Questions on a nanobody against a transcobalamin-like domain

The target is the transcobalamin-like C-terminal domain-containing protein from a Thermoprotei archaeon.

Target sequence: MSKVDLWRLLAVIATCWAIATSSLAIHYYTVSSIHPAPSAELGKVVLIVDYGNGTFHLYNVTAHLPTTLFNLTLNVAEVHYQVYSGLGVFVTSINGVANNPVENKYWTWWYWDGEQWVEGPVGAGQFELKGGEVVCWYYSRFDPATWVSEKPSSKIISVGMASPQEGSAG

Starting nanobody sequence: QVQLQESGGGLVQAGGSLRLSCAASGSISIFAIMGWYRQAPGKQRELVAVIQDDITHYADSVKGRFTISRDNAKNTVYLQMDSLRPEDTAVYYCNARRPSRLRDGYWGQGTQVTVSS

The predicted pose of the binder on its target:
């Protein structure tokens, strides 16, 4: 095979590769444009603010998800908080009800697992909501000797499931 | 793991002063809430003072006599106890809570404070 024939063959191979890769890239771009990657969509979360005294607010929240529990809470309630470097957000007040260290009452958050309230495993600024969650901010009293805190009543979830309240915070 | 060590307890005459210290050691953690509790014999443990960031809270029985402060660089909380009374006699416990998980609170082993008349 002559040197000229080799260069022609290499040029043909390179051209075929360029066409094939360009065609694949155009196909991917076209498919992505027709069937775009899923974007953040509107989803629903039930967010409850339970003041621990028999009163609560229940919000059926429609929002662009995913978002953090903290961000969602800011959209429906008046929230005071502190930022701790490396540890995230500590909520100190919701709707004018502040943490009360003298009575060992603090804001905690919980999610409904289908059977019971489970205490949030991370801070609200680190918990991602994807839609369909039922979450509760609960003004919990802690036992000063045992660190056991009260958890929300399951009765609230029965009201929310049987007759969901329409309404934003308002 | 986190360990809390109290110090500064002891025997003091009524009207005297003591300063309690509680240093956190082990895995470094920033605590949202640090405080002091006390338990006298036959009584329930009760809050004495707590500091949440720069905001302080005191039990009514100690307001004006006790001062809580903290040194974040040393991960240490202090309780200055002035004008001590015999009814302040108790074991004093240090407490610290993390901001992300309040149930992840820590207790010291306690230090005895005895106020003689």
């Amino acid at each position: 095979m002559s040197k000229v024939d080799l260069w022609r063959l290499l040029a043909v191979i390179a051209t075929c590769w360029a066409i094939a890769t360009s065609s694949l890239a155009i196909h991917y771009y076209t498919v992505s444009s027709i069937h775009p990657a899923p974007s953040a969509e509107l989803g629903k979360v039930v967010l409850i603010v339970d003041y621990g005294n028999g009163t609560f607010h229940l919000y059926n929240v429609t929002a662009h998800l995913p978002t953090t529990l903290f961000n969602l809470t800011l959209n429906v309630a008046e929230v005071h908080y502190q930022v701790y470097s490396g540890l995230g957000v500590f909520v100190t007040s919701i709707n004018g009800v502040a943490n009360n260290p003298v009575e060992n009452k603090y804001w905690t958050w919980w999610y409904w697992d289908g059977e019971q309230w489970v205490e949030g495993p991370v801070g609200a600024g680190q918990f991602e909501l994807k839609g369909g969650e039922v979450v509760c901010w609960y003004y919990s009293r802690f036992d000063p000797a045992t660190w056991v805190s009260e958890k929300p009543s399951s009765k609230i979830i029965s009201v929310g499931m049987a007759s969901p309240q329409e309404g934003s915070a308002g | 793991q986190v360990q809390l060590q109290e110090s500064g307890g002891g025997l003091v005459q009524a009207g005297g002063s003591l300063r309690l210290s509680c240093a956190a050691s082990g895995s470094i953690s920033i605590f949202a809430i640090m405080g002091w509790y006390r338990q006298a014999p036959g009584k329930q443990r009760e809050l004495v003072a707590v500091i949440q960031d720069d905001i302080t809270h005191y039990a009514d029985s100690v307001k004006g006599r006790f001062t809580i402060s903290r040194d974040n660089a040393k991960n240490t909380v202090y309780l200055q106890m002035d004008s001590l009374r015999p009814e302040d006699t108790a074991v004093y416990y240090c407490n610290a809570r993390r901001p992300s998980r309040l149930r992840d609170g820590y207790w010291g082993q306690g230090t005895q404070v005895t106020v003689s008349s």

Every structure and every binding outcome described here is a computer prediction, and none has been measured. Residues are numbered sequentially along each chain as shown.

The starting nanobody is the first best design so far, and the modelling does not settle on how it sits against the target, so no contact can be assigned to any of its residues. Gly105 lies near the end of the binder's CDR3. What happens if it gains a long, negatively charged side chain through the mutation p.Gly105Glu? The variant scores below the starting design, which is kept. Glu105 has no reliable contact either, because the placement remains unsettled. Glycine is the smallest residue, so the added bulk may disturb the loop, but that is only a guess.

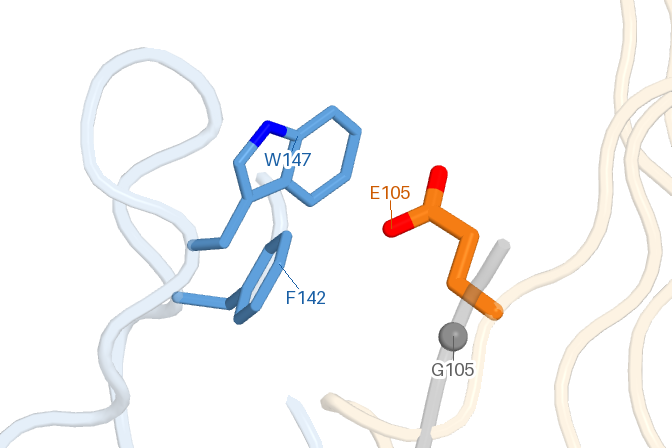
Close-up of p.Gly105Glu, with the old side chain gray, the new one orange, and the target's Phe142 and Trp147 blue. Throughout, dashed lines are the polar contacts of just the one model drawn; a bond that most other predictions lack is treated as absent in the text.

His57 is in the binder's CDR2, and its contacts are equally unknown. Would the flexible, nonpolar side chain of p.His57Met serve better than histidine's polar ring? The prediction is a loss, so His57 stays. Met57 cannot be assigned a dependable partner on the target, and nothing in the model explains the drop.

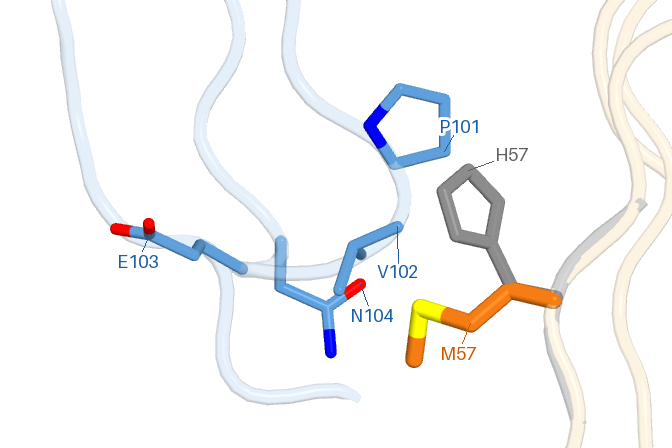
Close-up of p.His57Met, with the old binder laid onto the new pose and the target's Pro101, Val102, Glu103 and Asn104 shown.

Return to Gly105 in CDR3, still without a known contact. If the new side chain is greasy rather than charged, as in p.Gly105Leu, does the outcome change? This variant also ranks below the best design so far, and glycine is retained. No trustworthy contact appears for Leu105. Since a charged and an uncharged side chain both do worse, the bulk they share is a likelier culprit than charge.

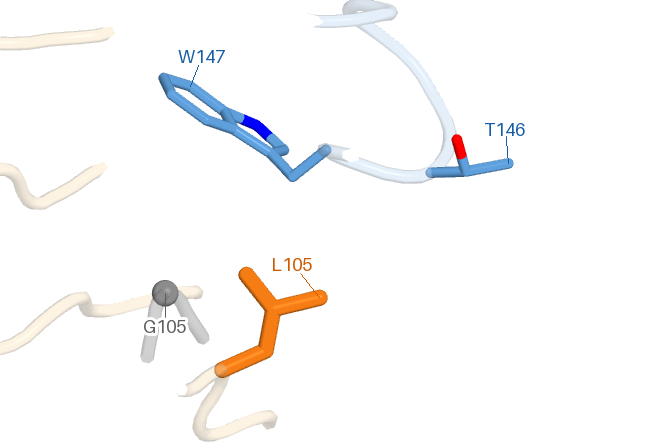
Close-up of p.Gly105Leu, with the target's Thr146 and Trp147 shown.

Now take three mutations at once: p.Ile30Val in CDR1, with p.Arg98Gln and p.Pro99Glu side by side in CDR3. None of the old residues has a reliable contact. Does trimming one side chain, removing a positive charge and adding a negative one help? Together they are predicted to weaken binding, and none is carried forward. The new residues have no settled partners. The change in CDR3 charge might matter, but the variant cannot say which mutation is responsible.

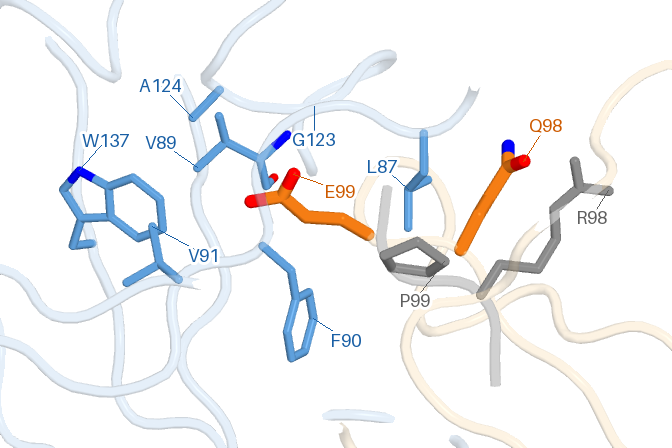
Close-up of p.Pro99Glu and p.Arg98Gln, with the target's Leu87, Val89, Phe90, Val91, Gly123, Ala124 and Trp137 shown.

Asp53 is in CDR2, again with no contact that can be trusted. What does p.Asp53Gln do, exchanging a negative charge for a neutral polar group? It scores below the best design so far, and Asp53 remains. Gln53 is no better placed than the aspartate was, so the contacts offer no reason for the loss.

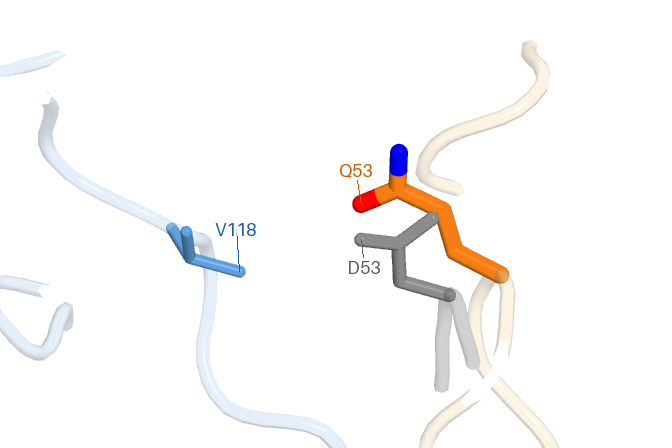
Close-up of p.Asp53Gln, with the old binder laid onto the new pose and the target's Val118 shown.

One more side chain can be tried at Gly105, whose surroundings are still unresolved. Is the long, unbranched methionine of p.Gly105Met easier to accommodate than leucine? A predicted loss follows here too, and Gly105 is kept. Met105 gains no dependable contact. Glutamate, leucine and methionine differ in charge and shape but all add bulk, which fits the idea that this spot favors having no side chain.

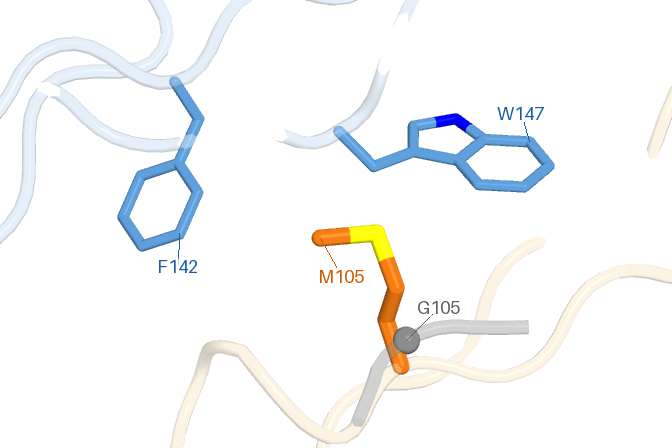
Close-up of p.Gly105Met, with the target's Phe142 and Trp147 shown.

Consider another triple variant: p.Ile30Ser in CDR1, p.Gln52Glu in CDR2 and p.Ser100Glu in CDR3. The old residues have no assignable contacts. Do a small polar residue and two new negative charges suit this target? The variant scores far above the previous best, and all three mutations are carried forward. The model now settles on a confident placement. Ser30 rests against the target's Leu87, Glu52 lies against Phe90, and Glu100 comes lightly near Leu87, Val122 and Gly123. These mostly nonpolar neighbors do not show why acids should help, and the three mutations cannot be given separate credit.

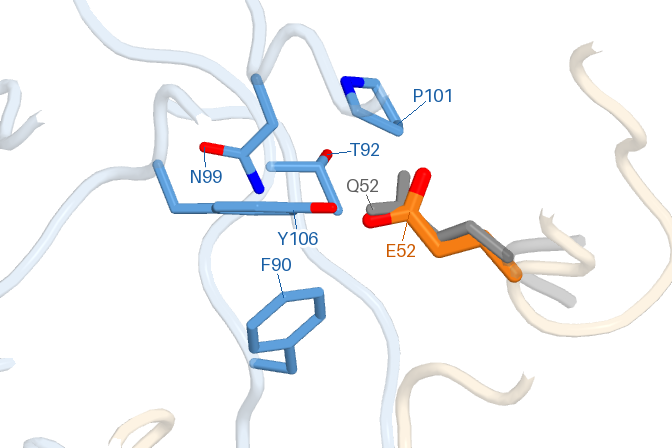
Close-up of p.Gln52Glu, with the target's Phe90, Thr92, Asn99, Pro101 and Tyr106 shown.

With a placement to read, look at two loops together. In CDR1, Ile33 presses against the target's Phe90 and Tyr106; in CDR2, Asp53 lies only loosely beside Gln82 and Tyr84. What if both shrink, through p.Ile33Val and p.Asp53Gly? The pair brings a large predicted gain and becomes part of the best design so far. Val33 keeps its contact with Phe90 but not the one with Tyr106, while Gly53 stays loosely beside Gln82 and Tyr84. Less bulk may allow a better overall fit, though the contact changes alone do not account for so large a gain, and the two mutations are not tested apart.

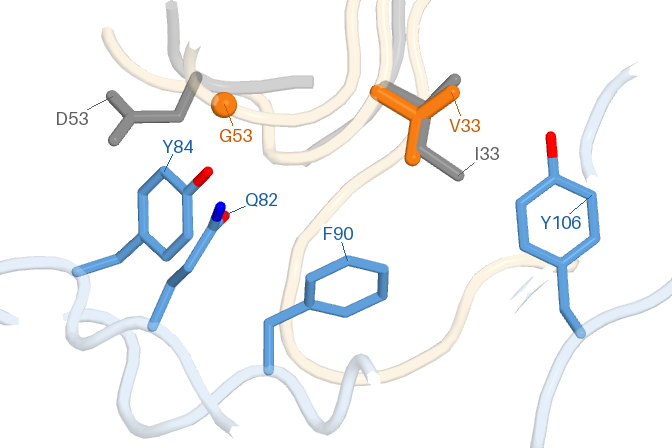
Close-up of p.Ile33Val and p.Asp53Gly, with the target's Gln82, Tyr84, Phe90 and Tyr106 shown.

Next door in CDR2, Asp54 makes a slight contact with the target's Gln82. Does p.Asp54Glu, which keeps the negative charge but lengthens the side chain, change anything? Hardly: the variant scores level with the best design so far, which is left as it is. Glu54 has the same slight contact with Gln82. Preserving both charge and contact probably explains the even result.

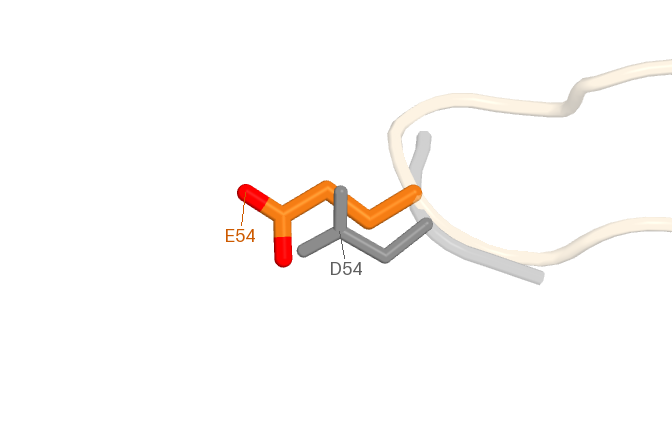
Close-up of p.Asp54Glu, with no target residue close enough to be drawn.

Three CDR3 residues change next. Asn95 lightly meets the target's Trp147, Pro99 sits against Tyr84 and Leu87, and Arg103 lies along Glu119 and forms a salt bridge with it. Can p.Asn95Val, p.Pro99Met and p.Arg103Tyr replace them? The variant falls far below the best design so far, and all three are dropped. The confident placement disappears, so the new residues have no contacts to read. Tyrosine lacks arginine's positive charge and cannot keep the salt bridge, a likely part of the loss, but the other two mutations may contribute.

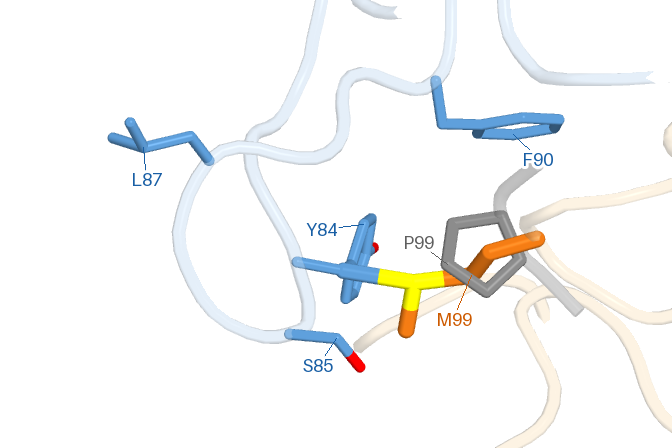
Close-up of p.Pro99Met, with the target's Tyr84, Ser85, Leu87 and Phe90 shown.

Does p.Arg103Tyr fare differently with aromatic partners in CDR1? Here it is joined by p.Phe31Tyr and p.Ala32Trp. Phe31 only grazes the target's Tyr84, Ala32 sits snugly against Tyr84 and Phe90, and Arg103 holds its salt bridge with Glu119. Binding is again predicted to be much weaker, and the best design so far does not change. No reliable placement survives. Losing the charge opposite Glu119 is again a plausible cause, but tryptophan is also far larger than the alanine it replaces, and the variant does not separate the two.

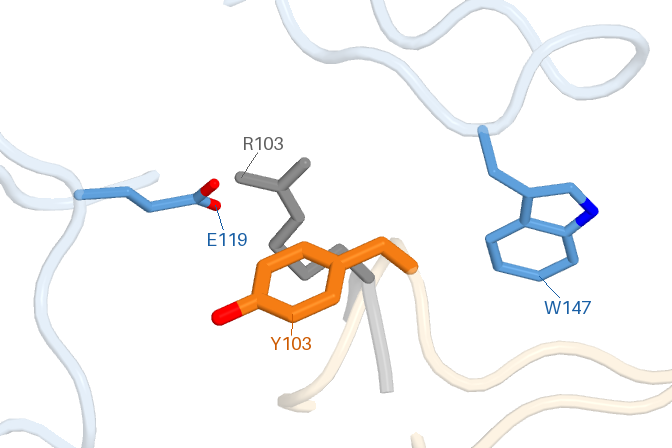
Close-up of p.Arg103Tyr, with the target's Glu119 and Trp147 shown.

Stay in CDR3, where Arg101 rests on the target's Pro121 and Leu102 touches four residues: Phe90, Tyr106, Phe142 and Trp147. Would more aromatic surface help, through p.Arg101Tyr and p.Leu102Phe? It is a predicted loss, and both original residues stay. Phe102 meets the same four residues as leucine did, while Tyr101 has only a faint contact with Pro121. That weakened contact may play a part, but the mutations came together, so neither can be blamed alone.

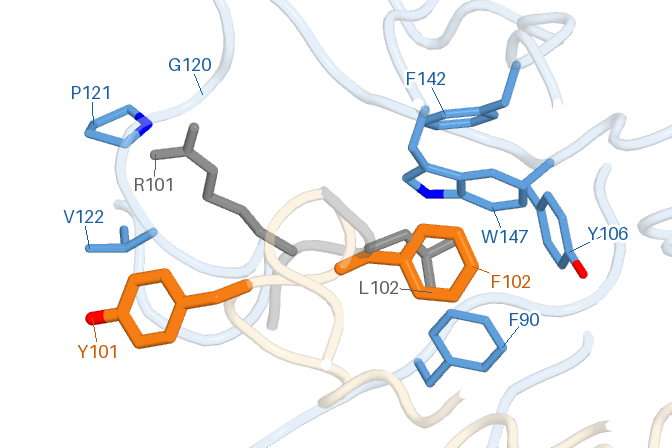
Close-up of p.Leu102Phe and p.Arg101Tyr, with the target's Phe90, Tyr106, Gly120, Pro121, Val122, Phe142 and Trp147 shown.

Met34, in CDR1, has no steady contact with the target. Can p.Met34Val matter at all from there? It can: the variant scores above the best design so far and takes its place. Val34 has no steady contact either, but other binder residues shift. Tyr37 now lies against the target's Trp147, Asp54 hydrogen-bonds to Gln82 and Glu100 reaches Gly88, while Val33 loosens its hold on Phe90. The effect is probably indirect, with the smaller side chain altering how its neighbors settle.

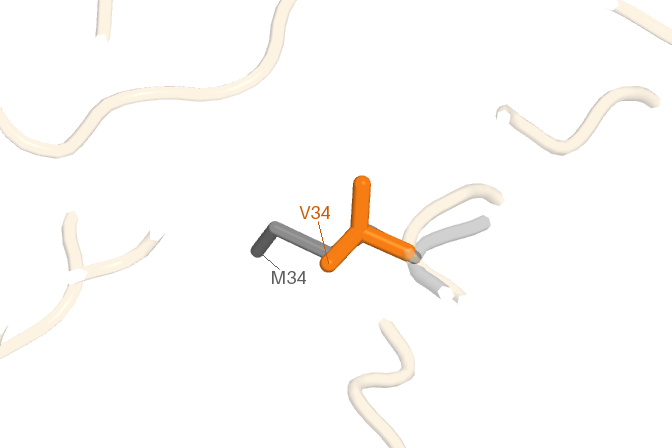
Close-up of p.Met34Val, with no target residue close enough to be drawn.

At the start of CDR3, Arg97 lies against the target's Trp147. Other aromatic residues are nearby, so does p.Arg97Phe make a better partner? The variant scores far below the best design so far, and Arg97 is kept. Phe97 does gain neighbors, touching Tyr106, Phe142 and Trp147. Elsewhere, though, Asp54 loses its hydrogen bond to Gln82, and Glu100 loses its contacts with Gly88 and Gly123. Those losses, along with arginine's positive charge, may outweigh the added aromatic contact.

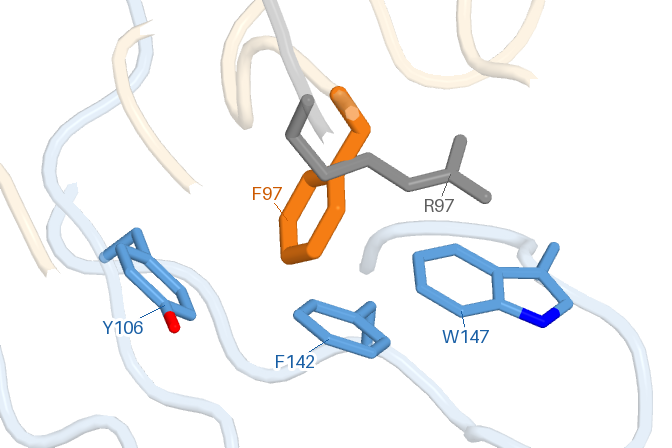
Close-up of p.Arg97Phe, with the target's Tyr106, Phe142 and Trp147 shown.

Finally, three loops change together. Val33 in CDR1 is lightly in contact with the target's Phe90 and Tyr106, His57 in CDR2 rests on Pro101, and Arg103 in CDR3 has its salt bridge with Glu119. What do p.Val33Ile, p.His57Tyr and p.Arg103Ser do? They are predicted to weaken binding, and none is adopted. Ile33 fits more closely against Phe90 and Tyr106, Tyr57 touches Pro101 and Val102, and Ser103 keeps only a hydrogen bond to Glu119. Tyr37 gains a hydrogen bond to Asn104 and Arg101 a salt bridge with Glu119, but Asp54 and Glu100 lose the same contacts as in the previous variant. Those losses may outweigh the gains, and the three mutations cannot be judged singly.

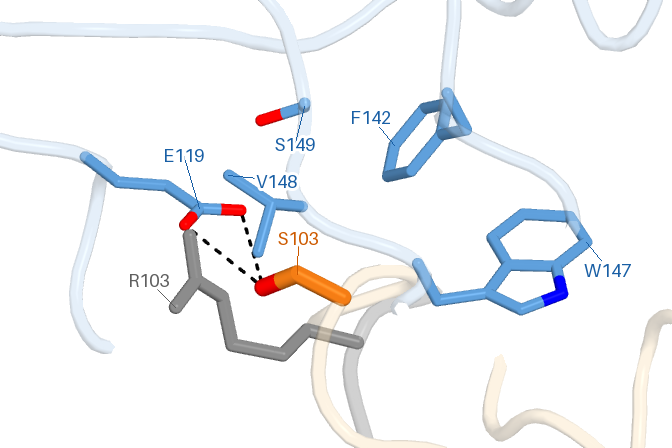
Close-up of p.Arg103Ser, with the target's Glu119, Phe142, Trp147, Val148 and Ser149 shown.

The best design overall is therefore the one completed by p.Met34Val. It also carries p.Ile30Ser, p.Ile33Val, p.Gln52Glu, p.Asp53Gly and p.Ser100Glu, and it scores far above the starting nanobody.

Final nanobody sequence: QVQLQESGGGLVQAGGSLRLSCAASGSISSFAVVGWYRQAPGKQRELVAVIEGDITHYADSVKGRFTISRDNAKNTVYLQMDSLRPEDTAVYYCNARRPERLRDGYWGQGTQVTVSS

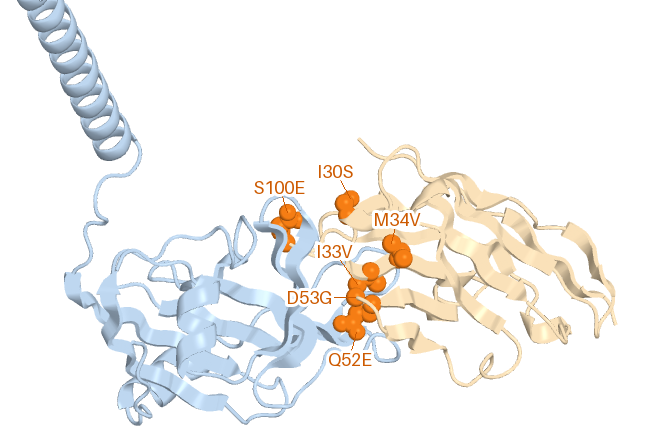
The whole final complex, with the target pale blue, the binder pale orange, and the side chains that differ from the start as orange spheres.

What, then, does this target want from a binder? The predictions favor a nonpolar residue at 102, where leucine meets Phe90, Tyr106, Phe142 and Trp147; phenylalanine keeps those contacts, but its only variant, shared with a change at 101, does worse. They favor arginine at 103, facing the target's Glu119: every variant without it loses, though always alongside other mutations. Arginine also suits 97, beside Trp147, where phenylalanine alone is predicted to be much worse. Small, nonpolar Ala32 and Pro99 fit against Tyr84 and Phe90, and their replacements fail only in combinations.

In CDR2, an acid at 54 can hydrogen-bond to Gln82, and Glu52 touches Phe90 and Pro101 while hydrogen-bonding to Asn99. His57 also rests on Pro101, and neither replacement improves on it. The framework helps too: Tyr37 and Trp107 both lie against Trp147. Glu52 and Glu100 arrived in the same successful variant as Ser30, so their separate worth is unknown, as is that of Val33 and Gly53.

What should be avoided? Any side chain tried at Gly105, the loss of positive charge at 97 or 103, and extra aromatic bulk added just because the target's surface is aromatic. A new local contact is a poor bargain if it costs those made by Asp54 and Glu100, and a residue that touches nothing, like Val34, can still matter.